# Nanobody variants against a Myxococcales carboxymuconolactone decarboxylase-like domain-containing protein

Target sequence: MSRISIPTADTAPAATRPVLQTLQRKLGRVPNLYATIGHSPGALQSMLAWEEALSRSRTISRREREQLNLHVSELNGCGYCISAHSAIGKSLGLSEQDIEAARVGAGANARENAILALARRVVRTGGHGAGGELVRAREAGLSEAEVVDVIAAVSLRSFTNAVAVIAQTELDWPKAPALPEA

Starting nanobody: QVQLVESGGGVVQPGRSLRLSCAASGFTISEYIVGWYRQAPGKQRELVASIALFNGTTNYADSVKGRFTISRDNSKNTMYLQMNSLKPEDTAVYYCARDSDWRVLADDEPDYWGQGTQVTVSS

Structure prediction before any mutation:
Amino acid sequence: MSRISIPTADTAPAATRPVLQTLQRKLGRVPNLYATIGHSPGALQSMLAWEEALSRSRTISRREREQLNLHVSELNGCGYCISAHSAIGKSLGLSEQDIEAARVGAGANARENAILALARRVVRTGGHGAGGELVRAREAGLSEAEVVDVIAAVSLRSFTNAVAVIAQTELDWPKAPALPEA
Amino acid sequence: QVQLVESGGGVVQPGRSLRLSCAASGFTISEYIVGWYRQAPGKQRELVASIALFNGTTNYADSVKGRFTISRDNSKNTMYLQMNSLKPEDTAVYYCARDSDWRVLADDEPDYWGQGTQVTVSS
């Protein structure tokens, strides 16, 4: 049972309801986490607007965003978000192997690895000591805009991770498998 | 290069059926929200039908619900619109379109359009 309620059509704030209708149409469902964030229409609308702006910039690919989402969610211990982004990743054509690699912070090439290393630095230190990651990102060809967008994407994912962890949001995605033991 | 190519339009009598096809190239159709739009003379484009991203849920405009069926064949990278019981008010240019990244929830405007195919329903 979730520790923060999941609003229904009858209990959701009026400003949240049109957003939930759009989610139902586009995604085929209203994710429990987004509904939960929708207790605060401002938080939901701001998060979605930020997601939209980052998507429209097209600096980081859809694949790279999901790899980042998986890794950040793993680092933050958000089982809900790991499961949701595994499903999203599969719908984007990521293999089971791609998803497993992303969760442990491994990409398929120098650019993907640089993105994940930078993301991990932001999660672990808030950015302190990121000199090596920044050099690595630049050597892999990331622009300044791409670097900033990686940092922004980490912040967005960390927000949704925290809500889900605190709320113990009821899983409405296929459960992601346990990672192999080291 | 993203491309969407419609086919299957034509002139038909009321009550008849047509099937539109939309061949996609440059992207994988199952990775995007895809749909059919139409534009009647002197009117704005309107969404006719769409397929949701994650579970294949179909959505229809009220004016076509029960008569039109959207589908896709992922192996052929192709989307279809089966239009039954056609009415004169269905006369329009029909476009297939790819919605923007699903993360763009507040703005439903597609980022790529086909050239359009004319459907004319007249007695």

The site includes target residues R25 to G28, where a helix runs into a loop, and nearby helical surfaces bearing L48, E52, R62 and I88. All three binder loops, CDR1 to CDR3, reach it. Numbering is sequential along each chain and follows no antibody scheme.

All structures and effects on binding are computed, not measured. Each step alters the running best, initially the starting nanobody, and is compared with it.

## Charged patches and the rim

Step 1. What does R103S do in the binder's CDR3?

Prediction: It is expected to make little difference, so the running best stands. Arginine forms salt bridges with target E51 and E66, whereas serine only grazes target E52. Repulsion from nearby target R65 may offset what those bridges offer.

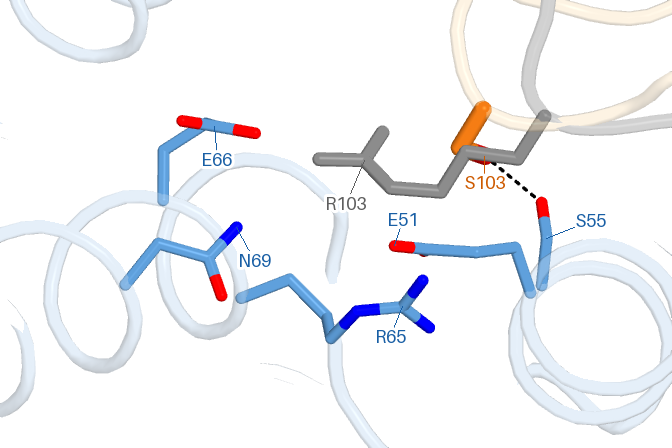
R103S, with the old side chain gray, the new one orange, and target residues including E51, R65 and E66 blue. In every panel, a dashed line is a polar contact in that particular model; some don't hold up in repeat predictions, and the text doesn't count them.

Step 2. How does A52Q fare in CDR2?

Prediction: This substitution is expected to hurt. Alanine lightly brushes target R25 to G28, and the glutamine variant has no reliable pose, perhaps for lack of room.

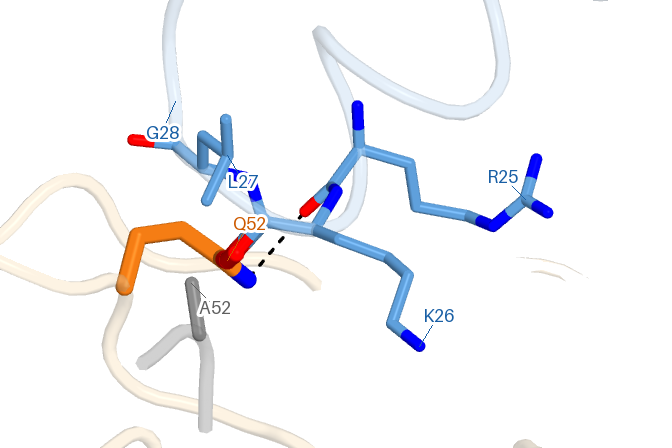
A52Q beside target R25, K26, L27 and G28.

Step 3. What follows from E31N in CDR1?

Prediction: It is expected to help, and joins the running best. Glutamate hardly engages the target. Asparagine rests against target S91 and L92, hydrogen-bonds to the L92 backbone, and uses its own backbone to bond with target R62. A shorter, neutral amide seems to suit this helix end.

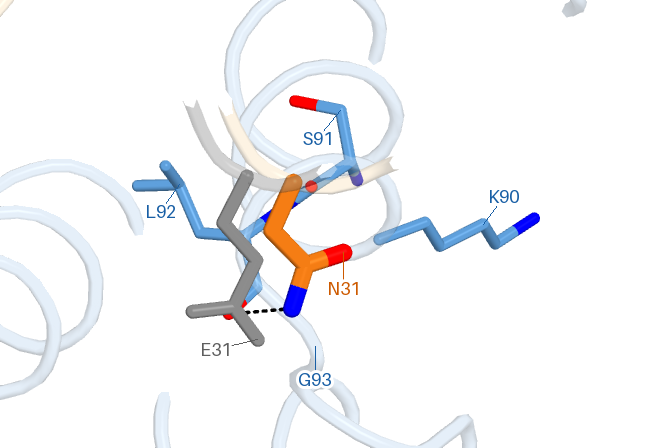
E31N near target S91, L92 and G93.

## Around target K26, L27 and R62

Step 4. What happens with Y32L and L53T together?

Prediction: The pair is expected to hurt badly. Binder Y32 hydrogen-bonds to and lies against target R62, while binder L53 packs against target L27 and S91. The variant cannot be placed with confidence. Losing either the aromatic ring with its hydroxyl or leucine's nonpolar reach could be responsible.

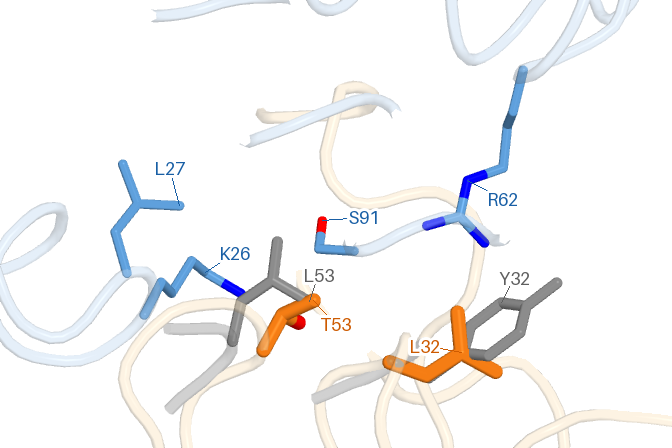
L53T and Y32L, laid onto the earlier pose, with target K26, L27, R62 and S91.

Step 5. What about F54M with A106E?

Prediction: They are expected to hurt. Methionine keeps phenylalanine's contacts with target L27 and W173 but loses I88 and S91. In CDR3, glutamate gives up alanine's backbone hydrogen bond to target E52, possibly because the two acids repel.

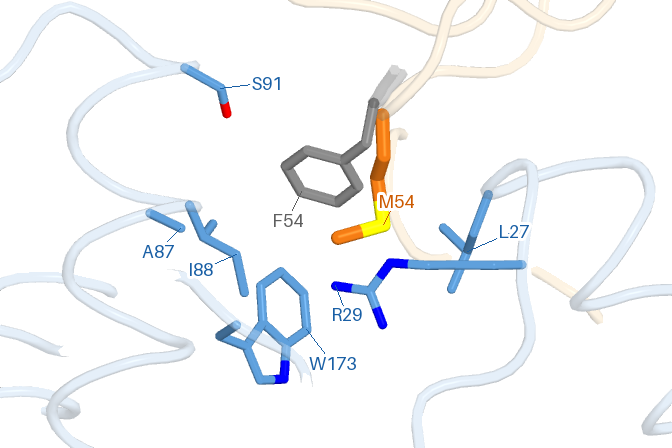
F54M among target L27, I88, S91 and W173.

Step 6. How do I33R and R103T affect the design?

Prediction: Together they are expected to hurt greatly. No dependable pose remains. Binder I33 normally leans on target K26, where arginine would bring like charges together, and threonine cannot form the salt bridges of binder R103. Step 1 casts suspicion on I33R, though neither substitution is tested alone.

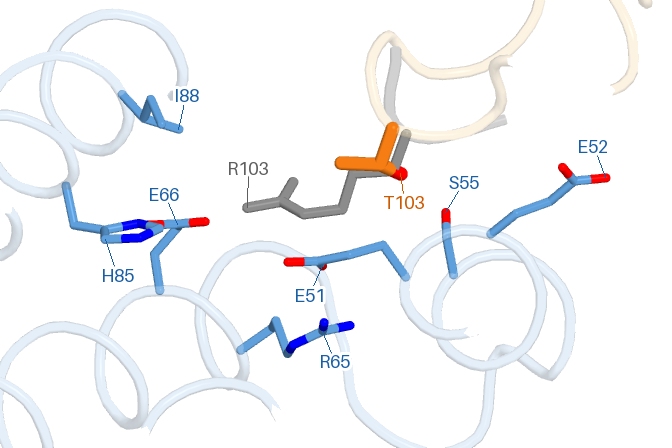
R103T facing target E51, R65 and E66.

Step 7. Where do N31S and D99Y lead?

Prediction: This combination is expected to hurt. Serine bonds to the target S91 backbone but lacks asparagine's contacts with target R62 and L92. Tyrosine removes the salt bridge from binder D99 to target K26 and finds no lasting partner.

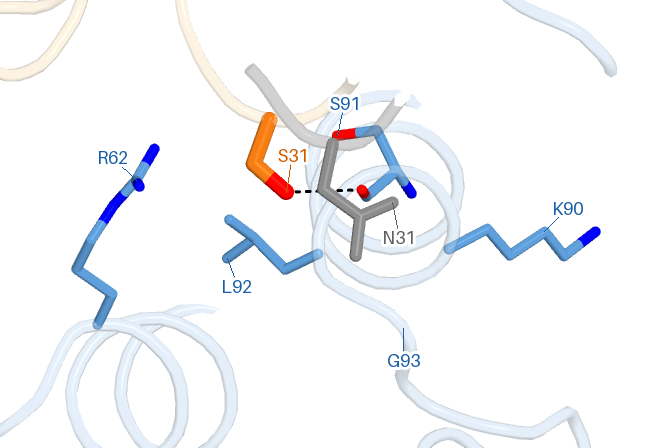
N31S near target R62, S91 and L92.

Step 8. What comes of L53D plus N59W?

Prediction: These are expected to hurt severely. Aspartate puts a charge where leucine meets nonpolar target L27, and tryptophan replaces an amide that bonds to the target R25 backbone. Either might explain why the variant has no convincing pose.

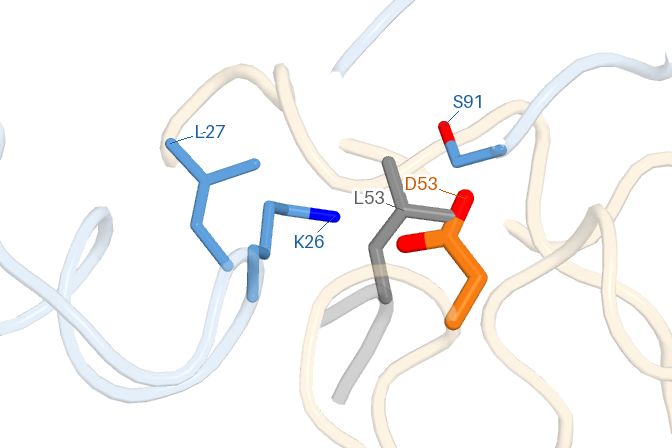
L53D, laid onto the earlier pose, with target K26, L27 and S91.

## The L48 helix and the CDR2 contact

Step 9. How do D101W and L105I fare in CDR3?

Prediction: The pair is expected to help, and both enter the running best. The binder shifts, and position 101 trades a hydrogen bond with target S55 for packing against target L27, Y34 and E51. Leucine at 105 touches target T22, L23, K26 and L48, whereas isoleucine lies on Q45, L48 and A49. Added nonpolar burial may contribute, but the two effects cannot be separated.

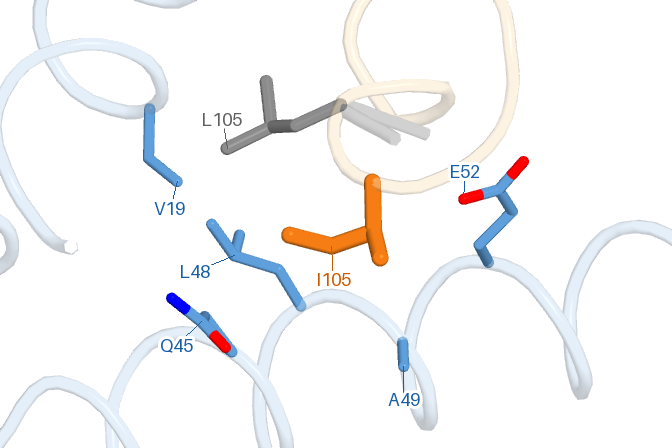
L105I, with the old binder laid onto the new pose, near target Q45, L48 and A49.

Step 10. What does A52H do?

Prediction: Histidine is expected to hurt sharply. Its ring replaces a methyl group that just reaches target R25 to G28, and the pose becomes uncertain. As with glutamine, crowding is a plausible cause.

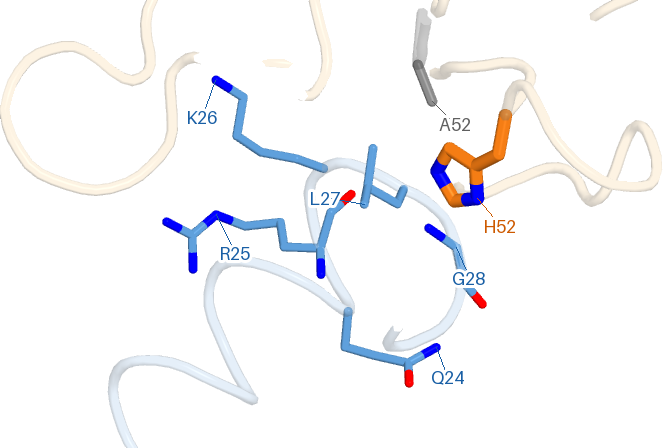
A52H beside target Q24 to G28.

Step 11. What is the effect of L53V?

Prediction: It is expected to hurt. Valine preserves leucine's backbone bond to target K26 and packing against L27, so local contacts do not explain the result. Elsewhere, binder L47 and N59 stop packing against target R25, suggesting a subtle change in seating.

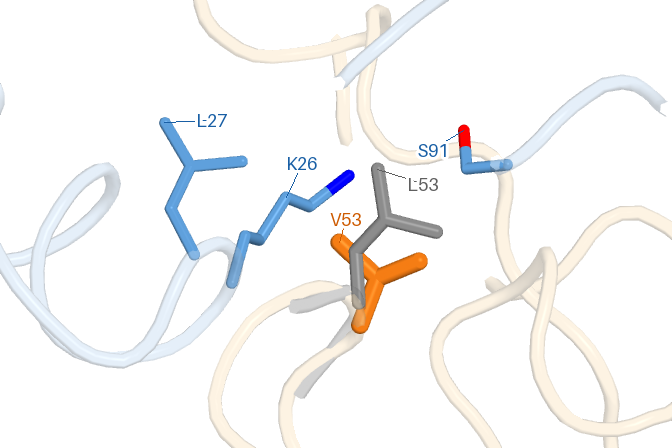
L53V with target K26, L27 and S91.

Step 12. What happens when F54N accompanies D111W?

Prediction: The two are expected to hurt a great deal. The model finds no trustworthy pose. A small polar amide probably cannot replace phenylalanine against target L27, A87, I88 and W173. Binder D111 has no stable target contact, although tryptophan there could disturb CDR3.

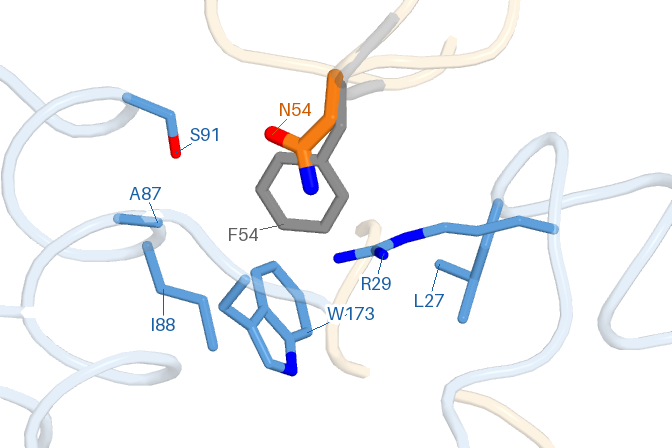
F54N among target L27, A87, I88 and W173.

Step 13. What do W101D and A106L bring?

Prediction: They are expected to help greatly, and both are carried forward. The pose moves again. Leucine keeps alanine's backbone bond to target E52 and adds packing against target L48 and A49, a natural match for a nonpolar side chain. The restored aspartate exchanges tryptophan's packing for a backbone bond to target K26. Binder N31 and Y32 regain bonds to target R62, while binder F54 stops packing against target L27 and I88. Neither substitution can claim the gain alone.

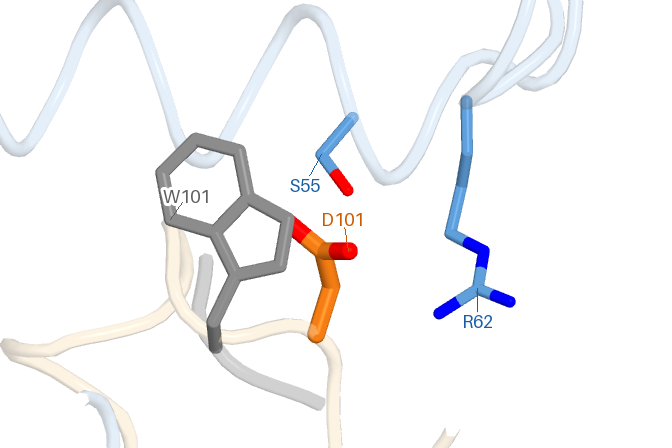
W101D, with the old binder laid onto the new pose, near target S55 and R62.

## The surfaces flanking target L27

Step 14. How does L53I compare?

Prediction: Isoleucine is expected to hurt considerably. It retains leucine's contacts with target K26 and L27 but loses S91 and L92, and binder N31 loses its bond to target S91. Branching next to the backbone, shared with valine and threonine, may fit poorly here.

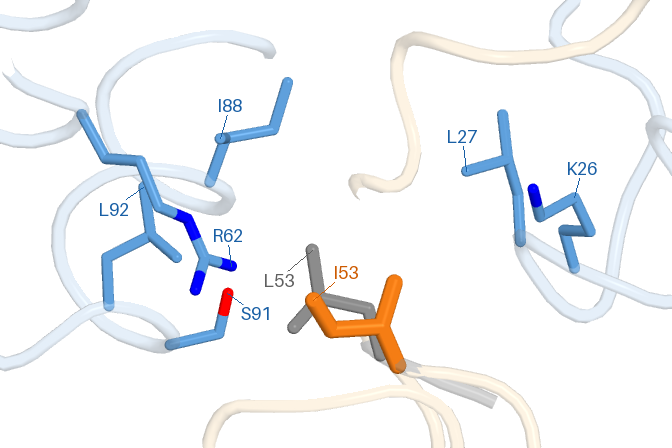
L53I with target K26, L27, S91 and L92.

Step 15. What results from V104K with I105Y?

Prediction: This pairing is expected to hurt badly. Lysine keeps valine's contacts with target K26 and E52 but brings a positive charge near target R56. Tyrosine hydrogen-bonds to target Y34 yet loses the contacts isoleucine now makes with target V19 and T22. Binder N31 also loses its bonds to target R62 and S91. Repulsion and extra bulk may both unsettle the fit.

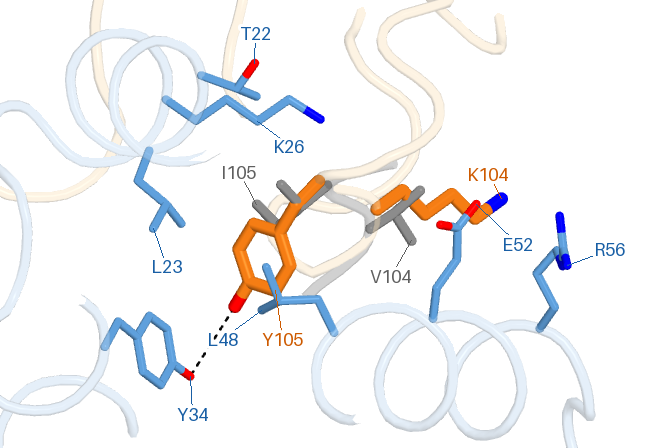
I105Y and V104K near target T22, Y34, L48, E52 and R56.

Step 16. What about S30N and A52P?

Prediction: Together they are expected to hurt severely. Either residue at binder position 30 merely skims target S91. Proline presses against target L27 and G28, which alanine only brushes, and binder F54 moves from target R29 and P174 toward L27, I88 and S91. Proline may distort CDR2, though its effect is not isolated.

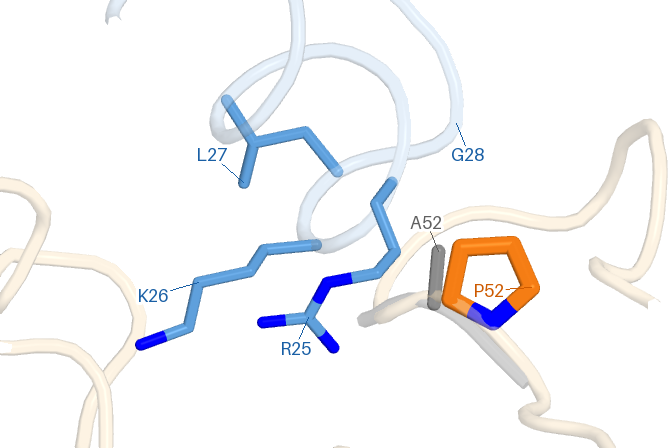
A52P beside target R25, K26, L27 and G28.

## What the target wants

The overall best comes from step 13. It carries E31N, L105I and A106L, and is predicted to bind far better than the start.

Final sequence: QVQLVESGGGVVQPGRSLRLSCAASGFTISNYIVGWYRQAPGKQRELVASIALFNGTTNYADSVKGRFTISRDNSKNTMYLQMNSLKPEDTAVYYCARDSDWRVILDDEPDYWGQGTQVTVSS

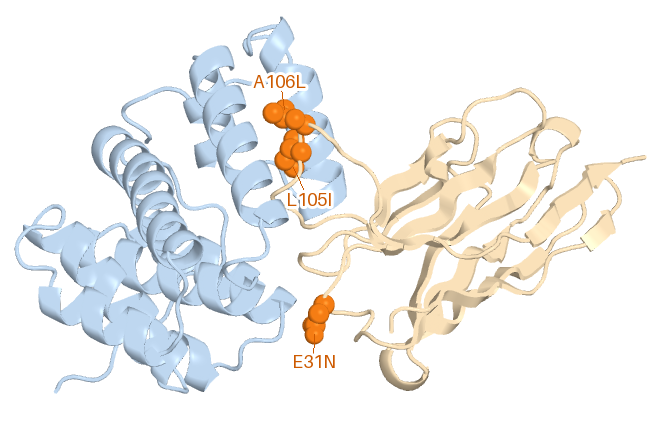
The whole final complex, with the target pale blue, the binder pale orange, and side chains that differ from the start as orange spheres.

The predictions favor a binder that holds target K26 and L27 through backbone hydrogen bonds and surrounds them with well-fitted nonpolar groups. In CDR2, that means a small alanine at 52, leucine at 53, and an aromatic ring at 54 beside target W173. In CDR3, binder W102 covers target L27, Y34 and I88, while aliphatic side chains at 105 and 106 meet the patch around target L48.

At the rim, the favored design uses a neutral amide at 31 and tyrosine at 32 near target R62. Acidic binder residues D99, D107 and D108 pair with the target's basic R25, K26 and R56, whereas the starting salt bridges of binder R103 appear dispensable.

The predictions disfavor larger residues at binder position 52 and even close relatives of leucine at 53. Less certainly, because the evidence comes from paired substitutions, they argue against removing the ring at 54, placing positive charge at 33 or 104, or putting an acid at 106.